# Shaping a minibinder against TusD

The target is the sulfurtransferase complex subunit TusD from Pseudomonadota.

Target sequence: MIYSLLVMSPPASGSSAATAARFAQALIEAGHSIRRVFFLDEGVTCASSLAVFPQDESSGLQAWVDLAERHGVDLVLCVSSALRYGMLDNTEAERHERPCASIHPRFTISGLGQLVDATATSDRLVTFGG

Starting binder sequence: RPGIKTLDLDDIIEDDGFTEESKREYRGARIHIDPNDPDEVYTIFRILTEDLGFSPASVRRLIDKAKNQ

Modelled complex:
């Protein structure tokens, strides 16, 4: 089956975001495919390349990057959520006159239309957090 | 979203003998599903039990709880 994921919780709480990445990997290993992971609200902070976590914690960033790089999983941040939480690519950083990008380049910033498209082109949508 | 219910992994995390490391990863995790979709339930049940290591009894209790929301 074709899945899409909606991630609305941050990685910092040891919460749904870490579980979502493991779930996505398990879906692929079970022979399913992932069309898109859409990040909304605090979920957009999963994309931070600048966040610093204690040594015994992980943001899960590398797990998401591995999914994108090895399995072609499309990682999309909601633009309004991304701006609110300072999750910027080069384009948004320039547009809003910020000094630098703050997200890993495997993430793209787009509108809620990408979530609508994910639901229309997937057999299932699984949501984490909220 | 009528029909979408919540599986809160906090409800079962302490019952399954996980390491503290694994508990940290699952703690506060909430998964939203349609518990009346048998294909979605089957897929989620398999992943939670076979890949994430939850007991079948714990996962069944979660799904049943979600059906009663």
């Amino acid at each position: 089956m074709i899945y899409s994921l909606l991630v609305m919780s941050p990685p910092a709480s040891g919460s749904s975001a870490a579980t979502a990445a493991r779930f996505a990997q398990a879906l692929i290993e079970a022979g399913h495919s992932i069309r898109r992971v859409f990040f909304l609200d605090e979920g957009v902070t999963c994309a931070s390349s600048l966040a610093v976590f204690p040594q015994d914690e992980s943001s899960g960033l590398q797990a998401w990057v591995d999914l994108a790089e090895r399995h072609g999983v499309d990682l999309v941040l909601c633009v309004s959520s991304a701006l609110r939480y300072g999750m910027l690519d080069n384009t948004e950083a320039e547009r809003h006159e910020r000094p630098c990008a703050s997200i890993h380049p495997r993430f793209t910033i787009s509108g809620l239309g990408q979530l609508v498209d994910a639901t229309a082109t997937s057999d299932r949508l699984v949501t984490f957090g909220g | 979203r009528p029909g979408i219910k919540t599986l809160d992994l906090d409800d079962i995390i302490e019952d399954d003998g996980f390491t503290e490391e694994s508990k940290r990863e699952y703690r506060g995790a909430r998964i939203h599903i349609d518990p009346n979709d048998p294909d979605e339930v089957y897929t989620i049940f398999r992943i939670l039990t076979e890949d994430l290591g939850f007991s079948p009894a714990s996962v069944r209790r979660l799904i049943d709880k979600a059906k009663n929301q």

Every structure and binding outcome here is a computed prediction, not an experimental measurement.

## The two helices and the neighboring strand

The first variant combines E25I and Y26A in the binder's first helix. Glu25 forms a salt bridge with target Arg22 and a backbone hydrogen bond with target Thr19, while binder Tyr26 grazes both. The pair is predicted to compromise affinity. The model cannot place this binder reliably, perhaps because it lacks a polar side chain at 25, and the start remains the working design.

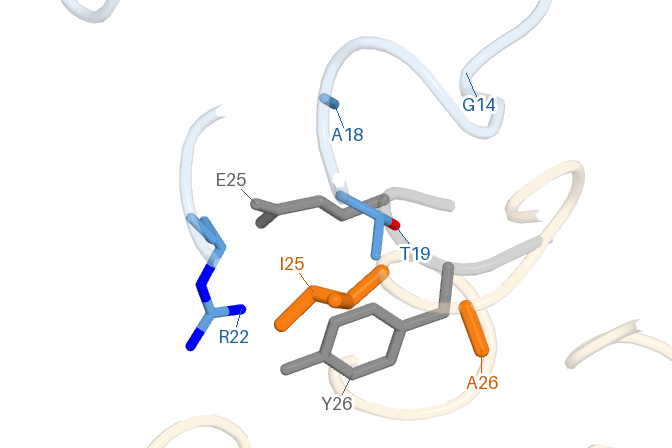
E25I and Y26A overlaid on the starting pose, with old side chains gray, new ones orange and target residues, including Thr19 and Arg22, blue. Here and below, any dashes link polar atoms that lie close in one sampled model; some don't hold up in repeat predictions, and the text doesn't count them.

E25A removes the same glutamate, now alongside T43A in the second helix, where the threonine lightly brushes target Leu27 and His32. The model says these replacements greatly weaken the interface. No dependable binding mode emerges, so the cost cannot be divided between the two truncations.

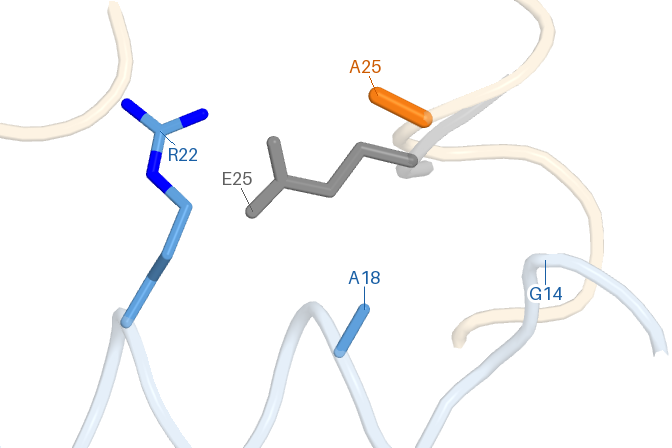
E25A overlaid on the starting pose, near target Gly14, Ala18 and Arg22.

T43R changes that threonine again, and L9Q alters a binder loop residue with no lasting target contact. The binder ends up binding far worse in the prediction. Its placement is uncertain, but since Leu9 lies outside the interface, I suspect that a long, charged arginine fits poorly beside target Leu27. Losing the leucine could also disturb the binder's fold.

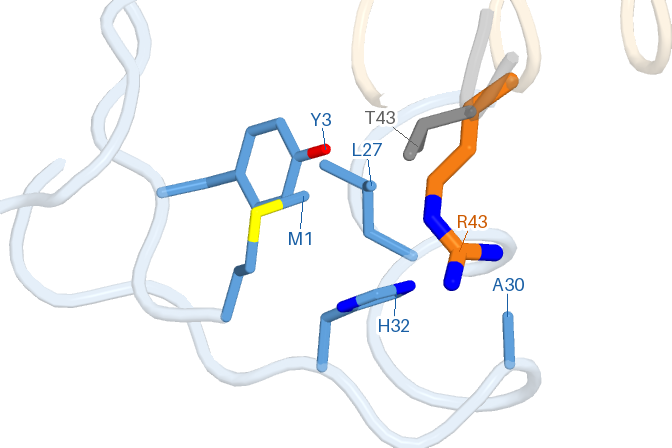
T43R superimposed on the starting pose, with target Leu27, Ala30 and His32.

R27Y replaces a binder loop arginine that has no regular partner, while E40R replaces a second-helix glutamate lying against target Arg124. Together they are predicted to compromise affinity severely. There is no trustworthy pose to inspect, though repulsion between the new Arg40 and the target's arginine is a natural explanation.

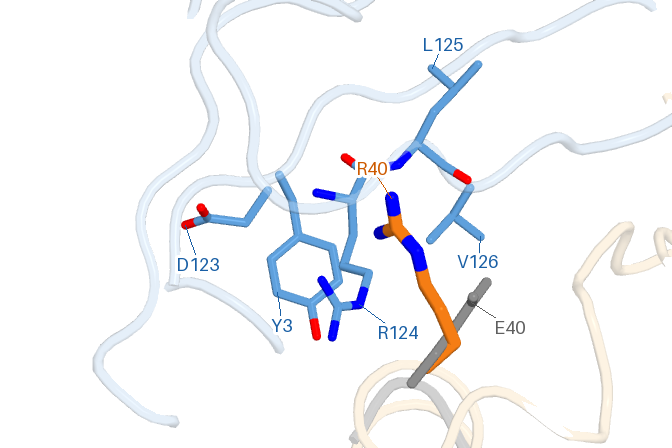
E40R overlaid on the starting pose, near target Tyr3, Asp123 and Arg124.

I44Y and D51V both fall in the second helix, where Ile44 just reaches target Phe23 and Asp51 rests on target Ala26, close to the like charge of target Glu29. According to the model, the interface weakens sharply, and the binder finds no clear position. Any relief of repulsion seems outweighed, possibly by the tyrosine's bulk.

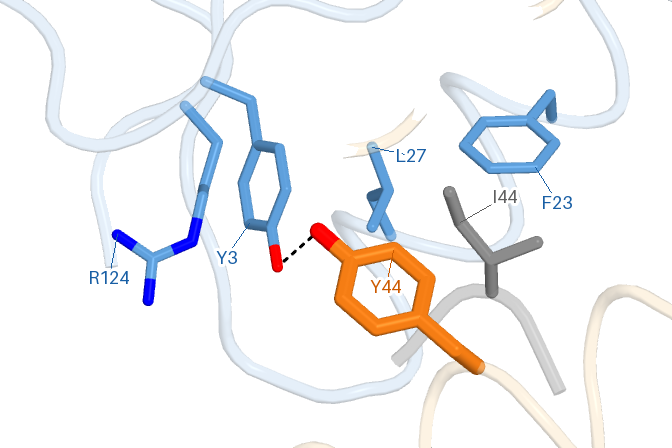
I44Y with target Tyr3, Phe23, Leu27 and Arg124.

Y26N and R30D change two marginal contacts: binder Tyr26 skims target Thr19 and Arg22, and Arg30, on the binder's second strand, skims target Thr127 and Gly129. Predicted binding ends up much worse, with no settled pose. Such light contacts do not readily explain so large a loss.

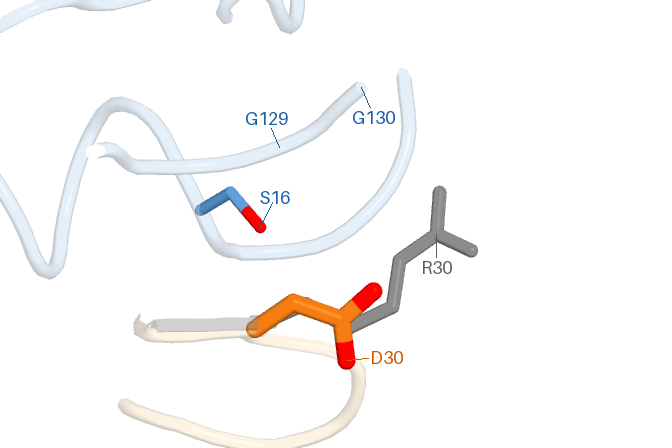
R30D beside target Ser16, Gly129 and Gly130.

I31L reshapes a strand residue that sits against target Val126, and D37F changes a binder loop residue outside the interface. This combination is expected to compromise affinity. The complex is too uncertain to read, but leucine lacks the beta branching that suits a strand, and phenylalanine may be awkward in the loop.

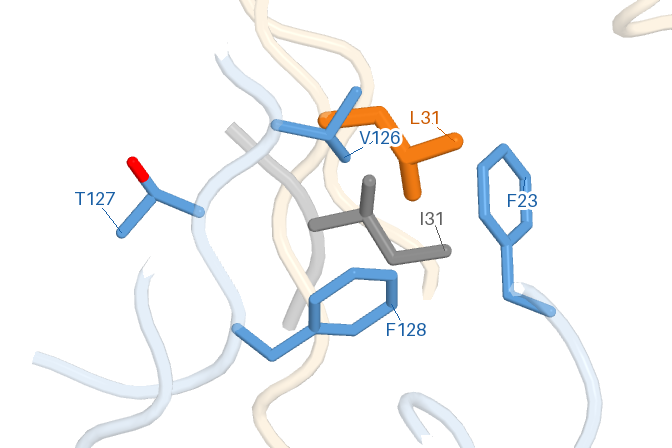
I31L with target Phe23, Val126 and Phe128.

E25R reverses the charge facing target Arg22, while A29G strips the methyl group from a strand residue with no persistent target contact. The model finds the interface greatly weakened and offers no reliable arrangement. Charge repulsion and a more flexible strand are both plausible causes.

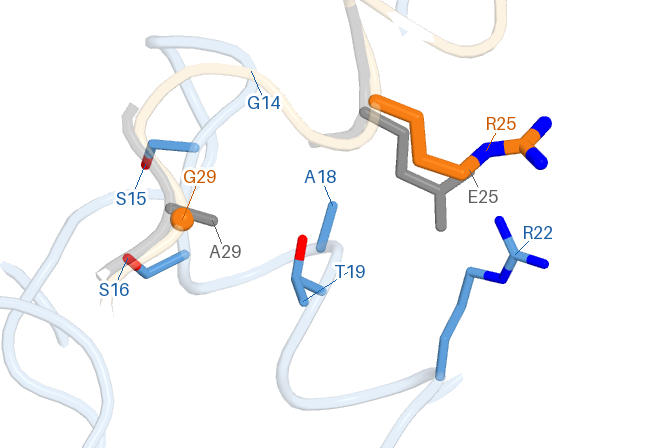
E25R and A29G laid over the starting pose, near target Ser16, Thr19 and Arg22.

A29V enlarges that same alanine, and D39L replaces a second-helix aspartate that likewise has no regular target partner. With these two, the binder is predicted to bind far better. Val29 now meets target Phe128, and binder Ile4 settles against target Arg124, while Leu39 remains unengaged. Valine probably helps by adding hydrophobic contact and favoring the strand, although D39L could contribute indirectly. Both replacements enter the working design.

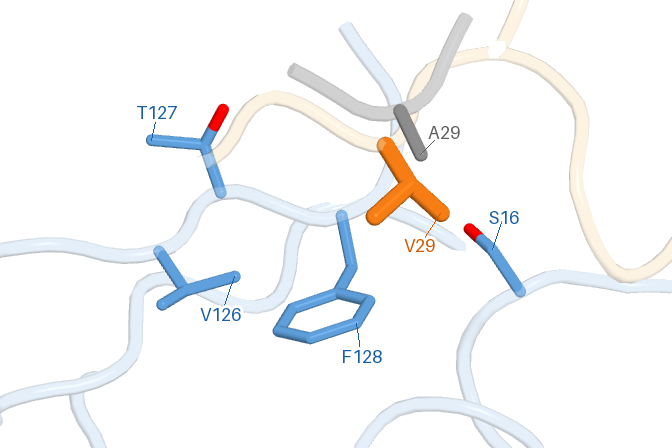
A29V with target Ser16, Val126 and Phe128, the earlier binder superimposed on the variant's pose.

## Polar contacts along the helices

In this background, binder Arg27 grazes target Ser16 and Gly129, and binder Glu40 lies against target Met1 and Arg124, forming a salt bridge with the latter. R27V with E40G is predicted to compromise affinity heavily. No convincing pose remains. Glycine both removes the bridging carboxylate and tends to loosen a helix, which makes it the likelier cause.

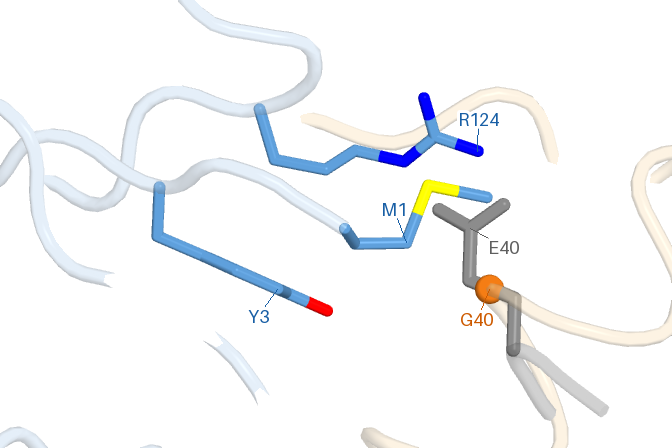
E40G near target Met1, Tyr3 and Arg124.

E25R is now paired with T43N. In the working design, Glu25 contacts target Gly14 and Ser15 and keeps its backbone hydrogen bond with Thr19, while binder Thr43 touches and hydrogen-bonds to target His32. The model says the interface becomes much weaker, and leaves the docking unresolved. Arginine may again be unwelcome near target Arg22, and asparagine may not reproduce threonine's fit.

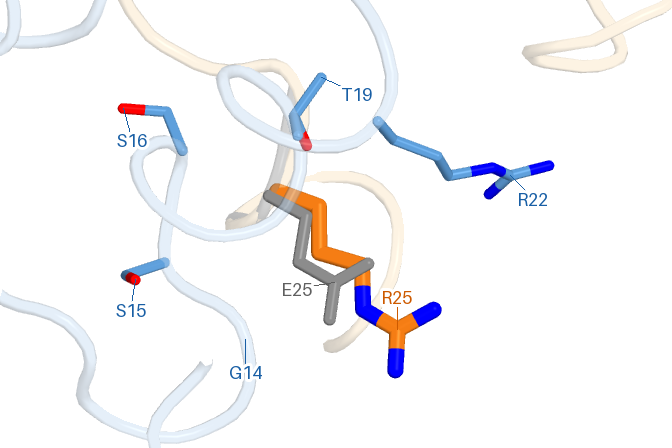
E25R with target Gly14, Ser15, Thr19 and Arg22.

## The paired strands

V29I and H32Q both lie on the binder's second strand, where Val29 contacts target Phe128 and the binder's own His32 rests against target Leu125, pairing with it backbone to backbone. Here the binder ends up with better predicted binding.

Ile29 reaches target Ser16 and Thr19 as well as Phe128. Gln32 keeps the pairing, adds a hydrogen bond to the Leu125 backbone and leans on target Arg124. Binder Arg1 and Arg30 gain hydrogen bonds to the backbones of target Ser122 and Gly129, respectively, while binder Glu40 and Ile44 lose their packing against target Arg124 and Phe23. A closer fit along the strand probably explains the gain, though neither replacement is tested alone. Both are carried into the working design.

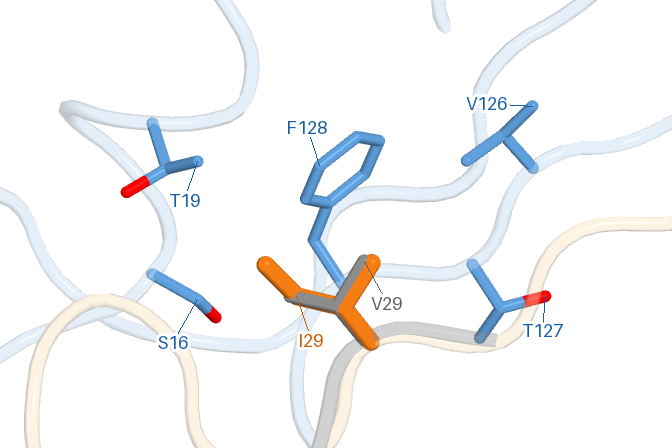
V29I among target Ser16, Thr19 and Phe128.

## The N-terminal loop and the flanking contacts

I4M changes the loop residue resting on target Arg124, and L52R changes a second-helix leucine that contacts target Thr19. The pair is predicted to cost a great deal of affinity. Met4 keeps the loop contact, but Arg52 now lies against target Arg22, and binder Asp51 loses its backbone hydrogen bond with that residue. Binder Glu25 and Arg30 also shed contacts. Trading a hydrophobic contact for neighboring positive charges is the likely problem.

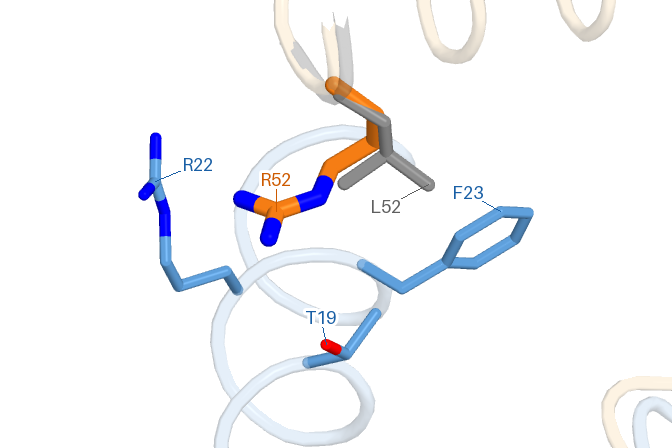
L52R beside target Thr19, Arg22 and Phe23.

I4D puts an acid at that loop position, and L48F enlarges a second-helix leucine that only brushes target Phe23. In the model, the interface weakens substantially. Yet Asp4 forms a salt bridge with target Arg124, Phe48 engages target Phe23, and binder Arg1 gains a bridge to target Asp123. Meanwhile, binder Arg24, Glu25 and Arg30 lose contacts with target Gly14, Ser15 and Gly129, respectively. The larger ring may shift the binder, but these mixed changes do not clearly explain the loss.

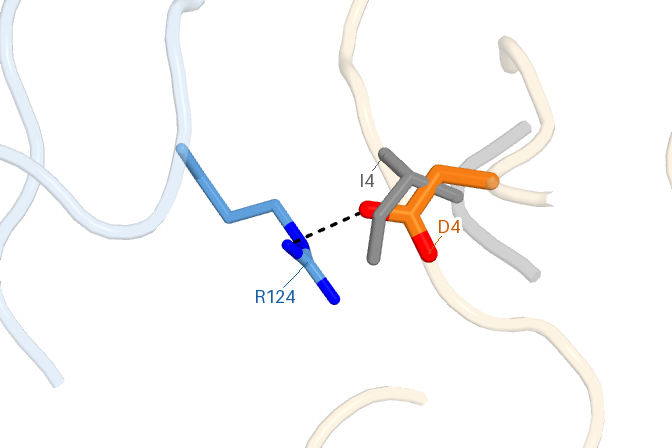
I4D next to target Arg124.

E21R replaces a first-helix glutamate that hydrogen-bonds to target Ser13, and Q32M replaces the strand glutamine lying along target Arg124 and Leu125. The binder is expected to bind about as well as before. Arg21 still bonds to Ser13. Met32 gives up the extra hydrogen bond but retains the packing and backbone pairing, and binder Glu40 regains packing against Arg124. The glutamine's side-chain bond therefore looks dispensable. Neither replacement is kept.

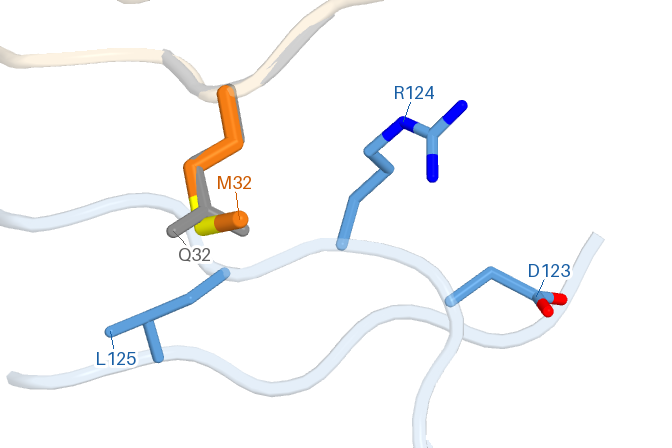
Q32M alongside target Asp123, Arg124 and Leu125.

E25Q neutralizes the binder glutamate by target Gly14, Ser15 and Thr19, while E40D shortens the one touching target Met1 and bridging to Arg124. These replacements are predicted to spare affinity. Gln25 holds on to Gly14 and Thr19, and Asp40 keeps both its partners, although binder Arg30 loses its bond to target Gly129. Position 25 apparently can do without a charge, and either acid serves at 40. The working design is unchanged.

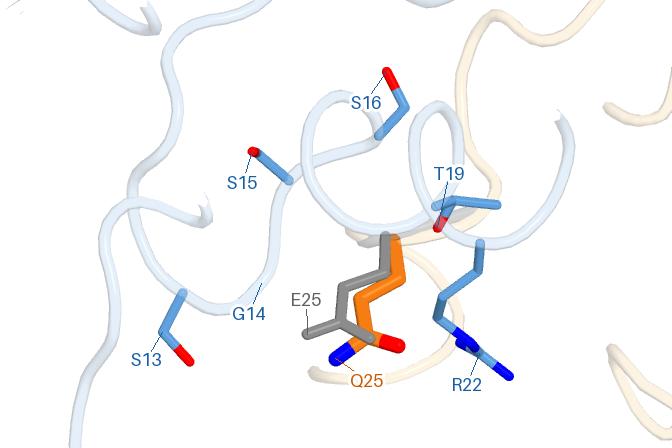
E25Q with target Gly14, Ser15, Thr19 and Arg22.

E40R reverses the charge facing target Arg124, this time with D51S, which replaces the aspartate making a backbone hydrogen bond with target Arg22. The model says the interface is far weaker and cannot settle on a pose. Serine may contribute, but every variant lacking an acid at 40 fares badly, which points toward a need for negative charge there.

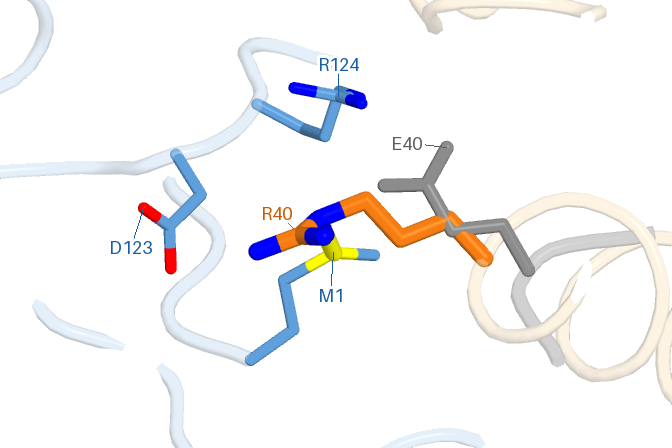
E40R near target Met1, Asp123 and Arg124.

Y26N removes the binder ring resting on target Thr19, and D51T changes the same aspartate beside target Arg22. Predicted binding ends up about the same, and the pair is not adopted. Asn26 only grazes Thr19, while Thr51 keeps the backbone bond and adds packing against Arg22. Binder Leu52 gains contact with target Phe23 as binder Arg1 and Glu25 lose contacts, so the changes may offset one another. This tolerance also casts suspicion on R30D in the earlier Y26N variant, although the background differs.

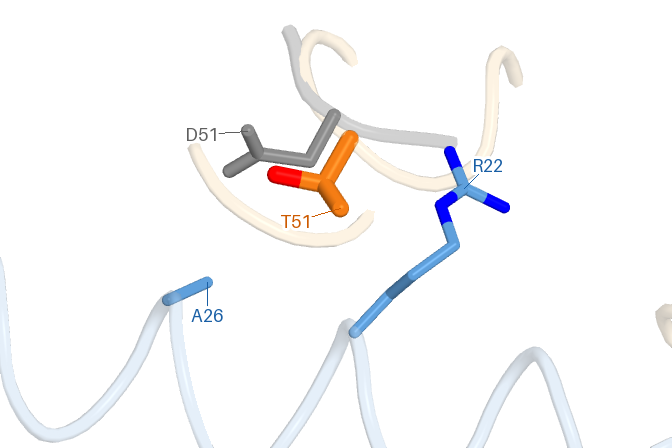
D51T beside target Arg22 and Ala26.

## The whole interface

The best design overall carries A29I, H32Q and D39L relative to the start. It is predicted to bind far better, with a confidently modelled interface.

Final binder sequence: RPGIKTLDLDDIIEDDGFTEESKREYRGIRIQIDPNDPLEVYTIFRILTEDLGFSPASVRRLIDKAKNQ

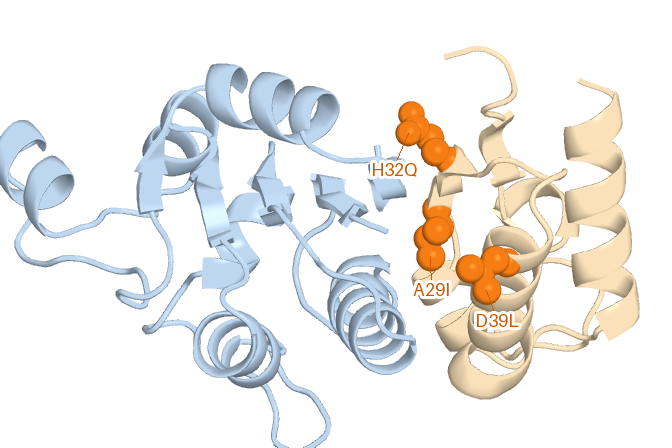
The final complex, with the target pale blue, the binder pale orange and side chains that differ from the start as orange spheres.

The predictions favor a binder whose residues 28 to 32 pair, backbone to backbone, with the target from Leu125 to Gly129. Binder position 29 does best with a beta-branched hydrophobic residue against target Phe128. Binder Arg30 and Ile31 are worth keeping, while 32 accepts glutamine or methionine.

Beside the strand, the favored designs keep binder Ile47 against target Phe23, Ala26 and Leu27, binder Leu52 against target Thr19, and binder Thr43 at target His32. They also place an acid at 40 facing target Arg124, and glutamate or glutamine at 25. Binder positions 21, 26 and 51 allow some variation.

The predictions argue against arginine at binder positions 25, 40 and 52, all near target arginines, and at 43. Glycine at 29 or 40 and aromatic bulk at 44 or 48 also appear only in variants with much weaker predicted binding. Because every variant changes two residues, these preferences are inferences, firmest where several variants agree.